Student: The target is a YxcD family protein from Alicyclobacillus, possibly one domain of it: MFGRNRRDFELSEPDIADACCDFIANRLGCMPQDVLVQLTFSDEDGFGAEITVRGIREKPMQQLDLIDAIQEYVADRDRFRGGDSGVTHVELQFAEHRGVYAIVQFL
The starting binder is an antibody Fv: VH: EVQLVESGGGLMRPGGSLKLSCAASGFTFSRSNMSWVRQTPEKRLEWVAYIMHNGRVTYYADTEKGRFTISRDNAKNTLYLQLSSLKIEDTAMYYCVRAIPDYFTKSYWGQGTSVTVSS VL: DIKMTQSPSSMYASLGERVTFTCKASQDIQGRLSWFQQRPGKSPKTLIYRANELLDGVPSRFSGSGSGQDYSLTISSLEYEDMGVYFCLQDYLFPWTFGGGTKLELK

A model of the two together, with the target as the first chain:
């Protein structure tokens, strides 16, 4: 039954940026609108994000931080809930015309 | 200074129920994901339950099998664990834990509250 | 469930020695591994995040390495205060699971 009851969906770059804003705001004790996120990808460094909070550059997010942010974002929102577990697998992707996006599936 | 203070442990018989509490201070509790972790008499650590900062998402270890309920009251800065249908195997020190560490935050562990289940 | 196997279960070492503990996962956990120290009579304390990131305030004599299924913690020069039990934890998939621990005792 591989894949039969899985629900795959995609998060756009704006959705991922929103997830990162929430992630950073919750951890630094600021508002999501105070957080600026620039998603990054390179063959050398992989996926990440440059973070600025109220004009101050913060420690960048790495690939596993992006995945954590996406998992929290998806788990907290009813429109993404696909099953009882709420556990997700996240693959980050890059396409020249799309930028950074994510494929999300419930496990 | 971050403080997590557990309470409500005690000596119980199998089949009993108990509610553990954890009073939090020194950080913004309502923005923190929380967990309960227990340490058995054999000194093994077992993650028990997780709750998201807003209380809407919870996860449980398979071993509790629907017997435990994690909850939080952000107005009172308090985390709870309701233990039901207690078994001898539930004997442990129960720790309140702020977030498994991530890149941006420290995790903090409380001092623990002891639960002993015996016949 | 992902099984975490730590070795050795206990060891004796002298002050100033280099010691290494290992932690093996039953499947690839993609670097989602933390190390904790529990000193006698105390609650656990986090040392390392994401396999190799030292938390603020942790002495630089501690280091972590590994990927995939195989991870290690090294203390470059053992000090008296390093005595205790060391645990690993995976946070790749729920349920999150700890290793059985390695007890470090001074000769």
């Amino acid at each position: 039954m591989f894949g039969r009851n899985r629900r795959d969906f995609e998060l756009s770059e704006p959705d991922i940026a929103d997830a990162c804003c929430d992630f950073i705001a919750n951890r630094l004790g600021c508002m999501p609108q105070d957080v600026l996120v620039q998603l990054t990808f390179s063959d050398e460094d992989g996926f990440g994000a440059e973070i600025t909070v109220r004009g101050i550059r913060e420690k960048p997010m790495q690939q596993l931080d992006l995945i954590d942010a996406i998992q929290e974002y998806v788990a907290d929102r009813d429109r993404f809930r696909g099953g009882d577990s709420g556990v997700t697998h996240v693959e980050l992707q890059f396409a020249e015309h799309r930028g950074v996006y994510a494929i999300v599936q419930f496990l | 200074e971050v403080q997590l203070v557990e309470s409500g442990g005690g000596l119980m018989r199998p089949g009993g129920s108990l509610k553990l509490s954890c009073a939090a201070s020194g950080f913004t509790f309502s923005r923190s994901n929380m967990s309960w972790v227990r340490q058995t008499p054999e000194k093994r650590l077992e993650w028990v339950a997780y709750i998201m900062h807003n209380g809407r998402v919870t996860y449980y270890a398979d071993t509790e099998k629907g017997r435990f309920t994690i909850s939080r009251d952000n107005a009172k800065n308090t985390l709870y664990l309701q233990l039901s249908s207690l078994k001898i195997e539930d004997t442990a020190m129960y720790y309140c834990v702020r977030a498994i560490p991530d890149y941006f935050t420290k995790s903090y562990w409380g001092q623990g509250t002891s639960v002993t289940v015996s016949s | 469930d992902i099984k975490m196997t730590q070795s050795p279960s206990s060891m004796y070492a002298s002050l100033g020695e280099r010691v290494t503990f290992t932690c093996k996962a039953s499947q690839d956990i993609q670097g989602r591994l933390s190390w904790f120290q529990q000193r006698p009579g105390k609650s656990p304390k986090t040392l390392i995040y994401r396999a190799n990131e030292l938390l603020d305030g942790v002495p630089s004599r501690f280091s972590g390495s590994g990927s995939g299924q195989d991870y290690s913690l090294t203390i470059s020069s053992l000090e008296y205060e390093d005595m205790g039990v060391y645990f690993c934890l995976q946070d790749y998939l729920f349920p999150w699971t700890f290793g059985g621990g390695t007890k470090l005792e001074l000769k």
How does it sit?

Tutor: The structures here are models, so every effect on binding is a prediction too. Numbering runs sequentially along each chain.

The binder lies mainly against helices. In the heavy chain's CDR-H3, Asp102 pairs with the target's Arg27, while Tyr103 and Phe104 pack nearby. CDR-H1 and CDR-H2 reach the target's Asn26, Glu72 and Asp76. Light-chain Arg32 and Arg50 meet the acidic patch formed by the target's Asp65 and Asp68. Each candidate is compared with the template, meaning the best design so far.

Student: Heavy-chain Tyr103 packs against the target's Lys59 and Asp65, and light-chain Phe94, in CDR-L3, grazes its Val87. What do Tyr103Lys and Phe94Trp do together?

Tutor: They are expected to hurt badly, and no reliable pose emerges. The new lysine might repel the target's Lys59, or the tryptophan might crowd its site, but the effects can't be separated.

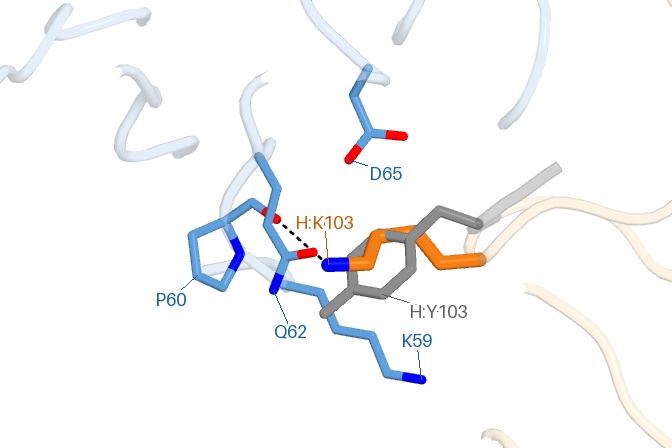
Heavy-chain Tyr103Lys near target Lys59 and Asp65, with the old side chain gray, the new one orange and target residues blue. These views use one predicted model apiece and draw its polar contacts as dashes; the text counts only contacts that most of the models share.

Student: What about heavy-chain Tyr103Gly alone, removing the ring from those same neighbors?

Tutor: Expect a large reduction in affinity. The binder's placement becomes uncertain, perhaps because glycine both gives up side-chain contact and loosens the loop.

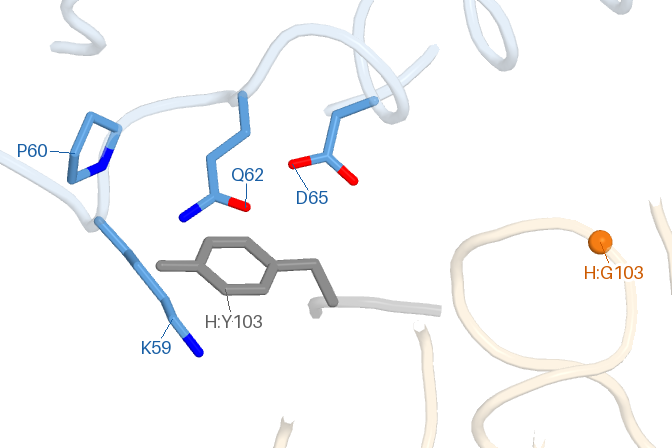
Heavy-chain Tyr103Gly, overlaid on the template's pose, near target Lys59 and Asp65.

Student: Heavy-chain Asp102 forms a salt bridge with the target's Arg27, and light-chain Gly31, in CDR-L1, brushes its Leu64. Suppose we combine Asp102Phe with Gly31Arg?

Tutor: That is expected to hurt greatly, leaving no dependable model of the complex. Phenylalanine cannot form the salt bridge, though replacing the glycine could also contribute.

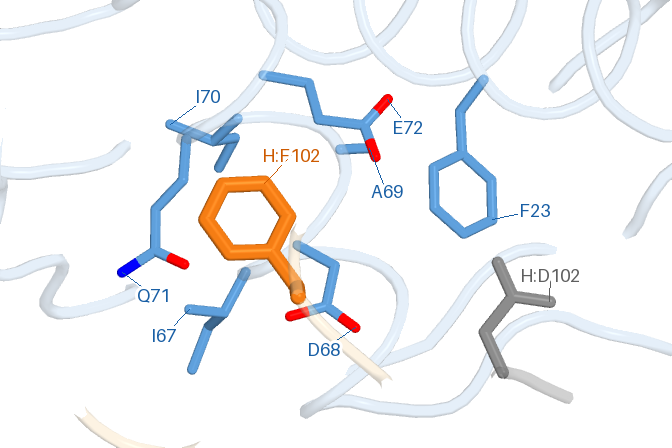
Heavy-chain Asp102Phe, overlaid on the template's pose, near target Phe23 and Asp68.

Student: Light-chain Arg50, in CDR-L2, packs against the target's Leu64 and pairs with its Asp65 and Asp68. How does Arg50Tyr fare alongside heavy-chain Asp102Leu?

Tutor: Affinity is expected to fall sharply, and the pose is unresolved. Both substitutions remove a charge that had an opposite partner, so either could be responsible.

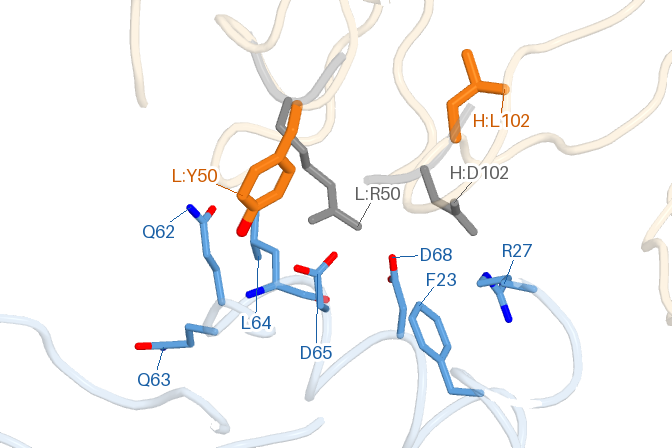
Light-chain Arg50Tyr and heavy-chain Asp102Leu, overlaid on the template's pose, near target Arg27, Asp65 and Asp68.

Student: And heavy-chain Asp102Arg by itself, facing the target's Arg27?

Tutor: It is expected to hurt severely, with no trustworthy pose. An attraction presumably turns into repulsion. All three replacements here remove the negative charge, which suggests it matters, although only this one is isolated.

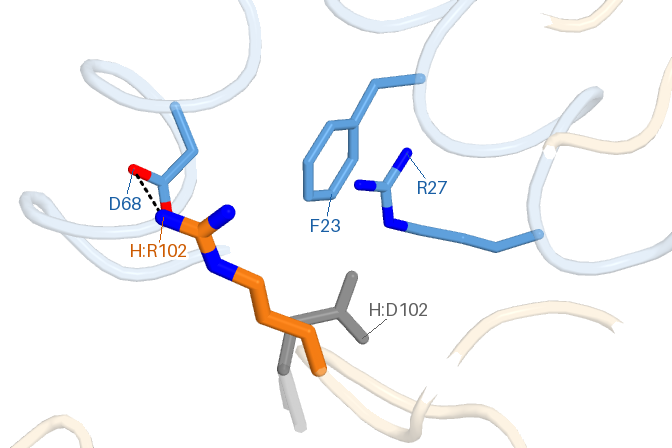
Heavy-chain Asp102Arg near target Phe23, Arg27 and Asp68.

Student: Heavy-chain Phe104 nestles among the target's Phe23, Ile24, Arg27, Lys59 and Met61. What happens with Phe104Tyr?

Tutor: This substitution is expected to enhance affinity, and the candidate becomes the template. The ring still packs against the target's Phe23, Ile24 and Arg27, now reaches Leu28, and the residue hydrogen-bonds to the backbone of Lys59. Tyrosine probably suits a largely hydrophobic pocket that also offers polar backbone atoms.

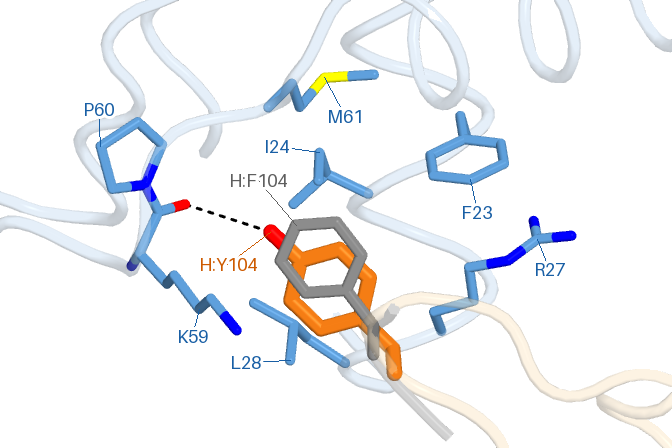
Heavy-chain Phe104Tyr among target Phe23, Ile24, Arg27, Leu28 and Lys59.

Student: Heavy-chain Met52, in CDR-H2, lies against the target's Glu72 and Asp76, and light-chain Gln30 skims its Leu64 and His89. What of Met52Asn with Gln30Trp?

Tutor: A steep reduction in affinity is expected. Without a credible pose, I can't tell whether the shorter asparagine loses packing or the tryptophan gets in the way.

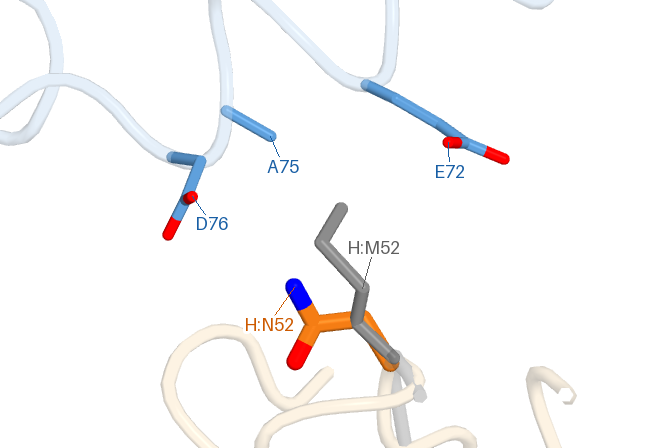
Heavy-chain Met52Asn, overlaid on the template's pose, near target Glu72, Ala75 and Asp76.

Student: Back at the acidic patch, what does light-chain Arg50Trp do alone?

Tutor: It is expected to hurt a great deal. Tryptophan packs against the target's Leu64 and Asp65, but both salt bridges vanish, as does heavy-chain His53's hydrogen bond to the target's Asn26. Bulk apparently cannot stand in for positive charge here.

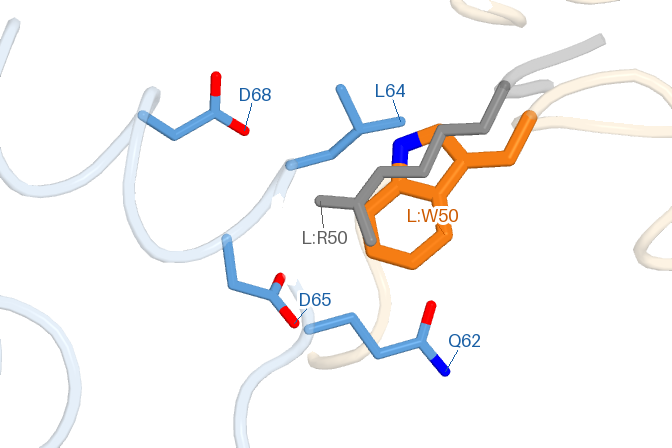
Light-chain Arg50Trp near target Leu64, Asp65 and Asp68.

Student: Heavy-chain Tyr59 rests on the target's Ser85 and Gly86, hydrogen-bonding to the glycine's backbone. How about Tyr59Ser?

Tutor: That is expected to reduce affinity. Serine makes no lasting contact, and the pose shifts, rearranging other heavy-chain contacts. It keeps a hydroxyl but seems too short to reach this target loop.

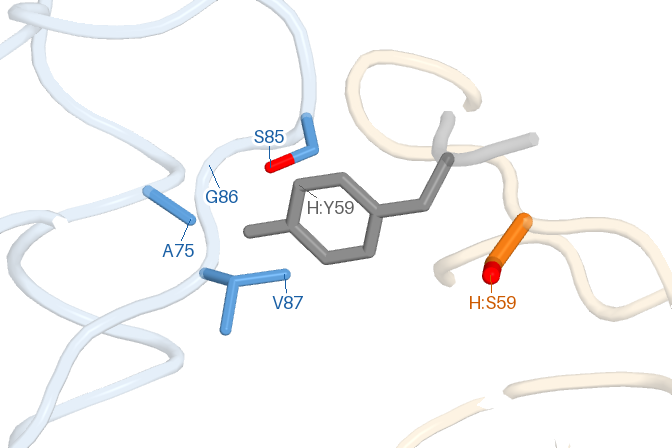
Heavy-chain Tyr59Ser near target Ser85, Gly86 and Val87.

Student: Heavy-chain Asn33 hydrogen-bonds to the target's Glu72, and heavy-chain His53 to its Asn26. What if we make Asn33Tyr and His53Ile?

Tutor: The pair is expected to hurt heavily, and no convincing pose remains. Isoleucine's side chain cannot hydrogen-bond, and tyrosine may be too large, but neither is examined alone.

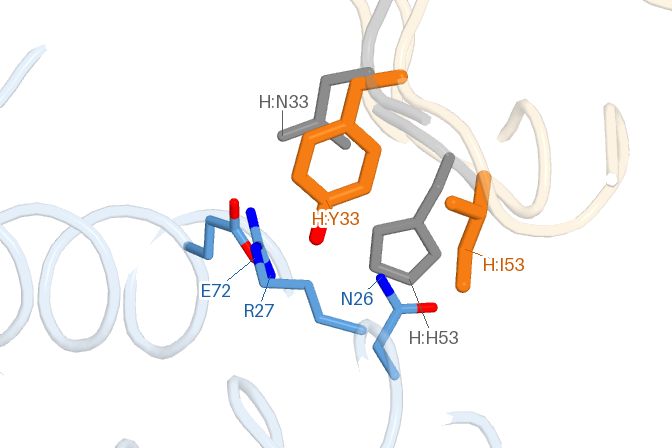
Heavy-chain Asn33Tyr and His53Ile, overlaid on the template's pose, near target Asn26, Arg27 and Glu72.

Student: Heavy-chain Arg56 pairs with the target's Asp76, and its backbone bonds to the target's Arg81. Light-chain Tyr92 packs against and hydrogen-bonds to the target's His89. What follows from Arg56Tyr plus Tyr92Arg?

Tutor: Expect greatly reduced affinity, with the binder's position left in doubt. Losing the salt bridge or the ring's contact could each explain it.

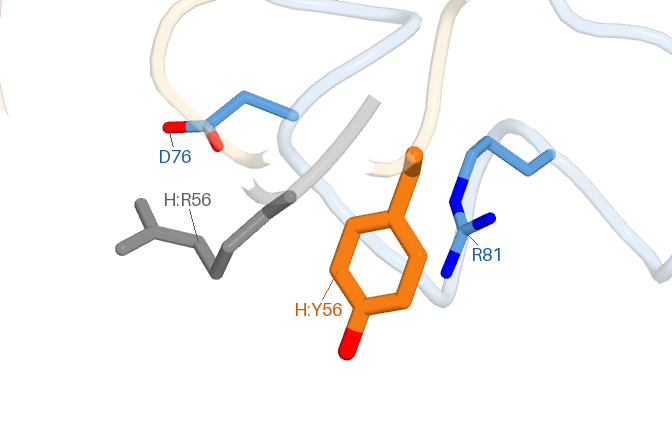
Heavy-chain Arg56Tyr near target Asp76 and Arg81.

Student: In this template, heavy-chain Tyr103 packs against the target's Lys59 and Asp65 and hydrogen-bonds to the Lys59 backbone. And Tyr103Phe?

Tutor: Affinity is expected to stay about the same, so the template stands. The hydrogen bond goes, while packing extends to the target's Phe23, Ile24, Pro60 and Met61. The two may roughly cancel.

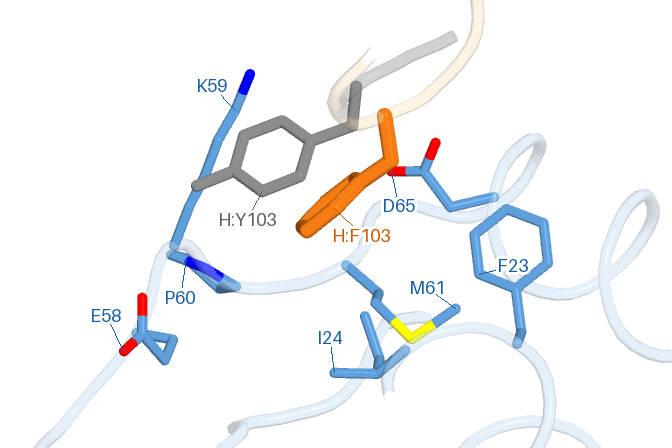
Heavy-chain Tyr103Phe near target Phe23, Ile24, Lys59, Met61 and Asp65.

Student: What about heavy-chain Tyr103Ser at that site, with light-chain Arg50Lys at the acidic patch?

Tutor: Together they are expected to help, and both enter the template. Serine packs against the target's Lys59 and hydrogen-bonds to its Asp65, while lysine keeps both salt bridges. Heavy-chain Tyr104 also gains a bond to the target's Pro60 backbone. Neither substitution earns the credit alone, but a ring is evidently optional at 103. Serine may supply a contact and loop restraint that glycine lacks.

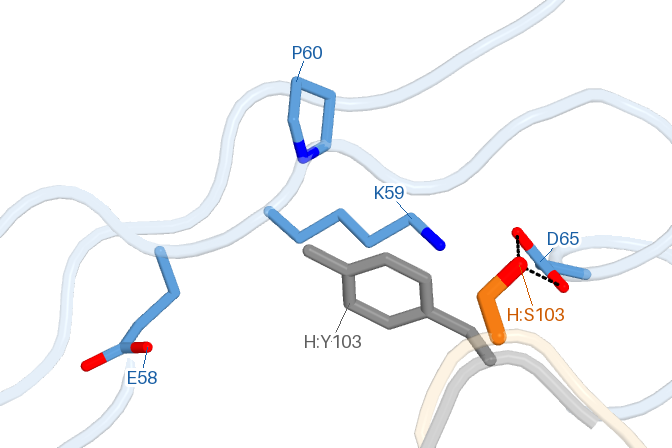
Heavy-chain Tyr103Ser near target Lys59, Pro60 and Asp65.

Student: Heavy-chain Lys106, in CDR-H3, has no stable target contact, while light-chain Lys50 pairs with the two aspartates. How do Lys106Pro and Lys50Arg fare?

Tutor: They are expected to reduce affinity drastically, and no firm pose is found. Earlier templates accommodate the arginine, so I suspect proline distorts the loop, though the contacts don't show a cause.

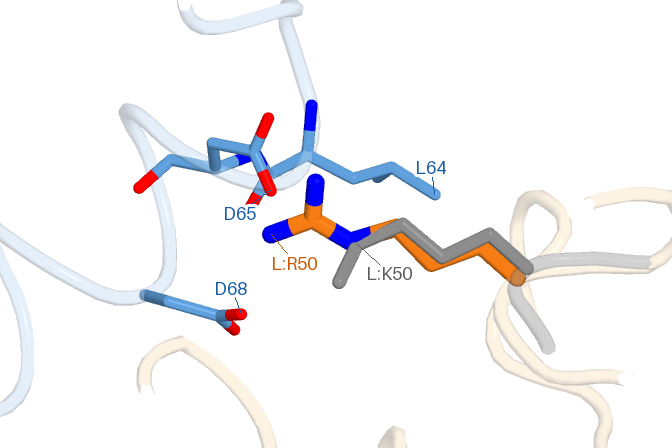
Light-chain Lys50Arg, overlaid on the template's pose, near target Leu64, Asp65 and Asp68.

Student: Heavy-chain Arg31, in CDR-H1, bonds to the backbone of the target's Ala25 and Cys30 and packs against its Asn26 and Gly29. What does Arg31Asn do?

Tutor: It is expected to hurt. Asparagine packs and hydrogen-bonds only with the target's Asn26, probably lacking the reach to do more. A new bond from light-chain Tyr49 to the target's Lys59 doesn't seem to compensate.

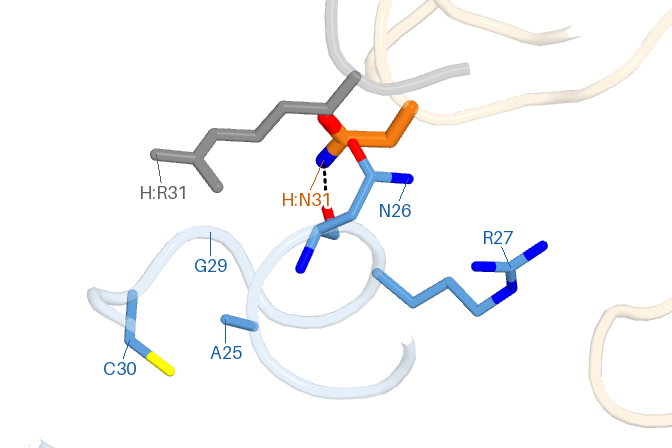
Heavy-chain Arg31Asn near target Ala25, Asn26, Gly29 and Cys30.

Student: Heavy-chain Thr105 only just reaches the target's Arg27, and light-chain Lys50 still holds its salt bridges. What about Thr105Gln with Lys50Arg?

Tutor: This candidate is expected to enhance affinity and becomes the template. Glutamine packs against the target's Arg27, and the restored arginine keeps the contacts with Leu64, Asp65 and Asp68. Glutamine's extra length may be useful, but its share isn't isolated.

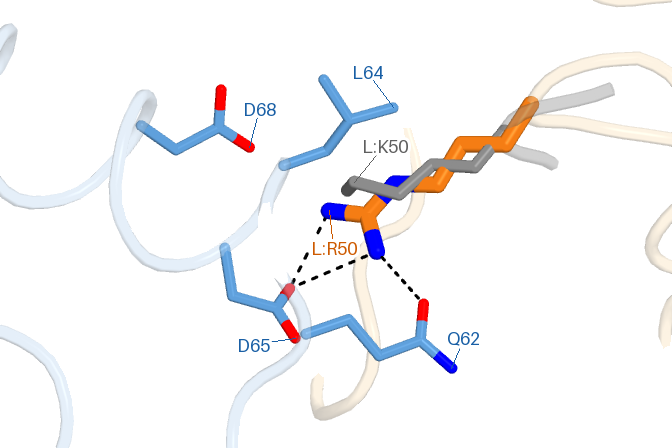
Light-chain Lys50Arg near target Leu64, Asp65 and Asp68.

Student: Which design is best overall?

Tutor: That last candidate: VH: EVQLVESGGGLMRPGGSLKLSCAASGFTFSRSNMSWVRQTPEKRLEWVAYIMHNGRVTYYADTEKGRFTISRDNAKNTLYLQLSSLKIEDTAMYYCVRAIPDSYQKSYWGQGTSVTVSS VL: DIKMTQSPSSMYASLGERVTFTCKASQDIQGRLSWFQQRPGKSPKTLIYRANELLDGVPSRFSGSGSGQDYSLTISSLEYEDMGVYFCLQDYLFPWTFGGGTKLELK
It carries heavy-chain Tyr103Ser, Phe104Tyr and Thr105Gln, with the light chain back at its starting sequence. Its interface is modeled with confidence, and its affinity is expected to be greatly enhanced over the start.

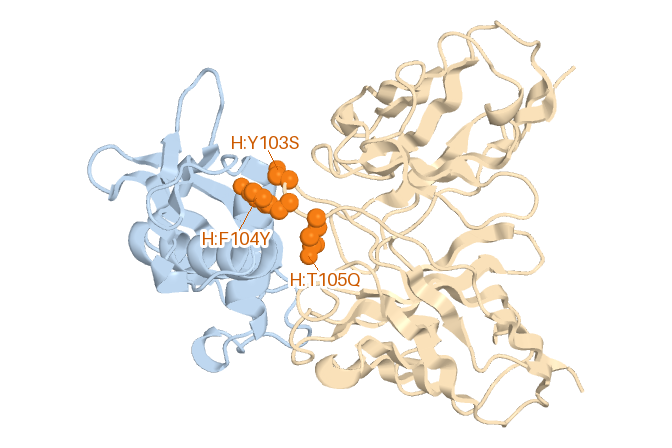
The final complex, with the target pale blue, the binder pale orange and side chains that differ from the start as orange spheres.

Student: So what does this target want from a binder?

Tutor: The predictions favor matched charges: aspartate at heavy-chain 102 for the target's Arg27, even with its Asp65 and Asp68 nearby, and arginine or lysine at light-chain 50 for those two aspartates. They favor tyrosine at heavy-chain 104, filling the pocket by the target's Phe23 and Ile24 while bonding to nearby backbone. Serine and glutamine flank it well, though each arrives with another substitution. Heavy-chain Arg31 and Tyr59 appear to need their reach.

On weaker, paired evidence, the predictions also favor keeping heavy-chain Asn33, Met52, His53 and Arg56 and light-chain Tyr92. They argue against trading paired charges for bulk, shortening side chains that reach the target's backbone, and putting glycine at heavy-chain 103 or, less certainly, proline at heavy-chain 106.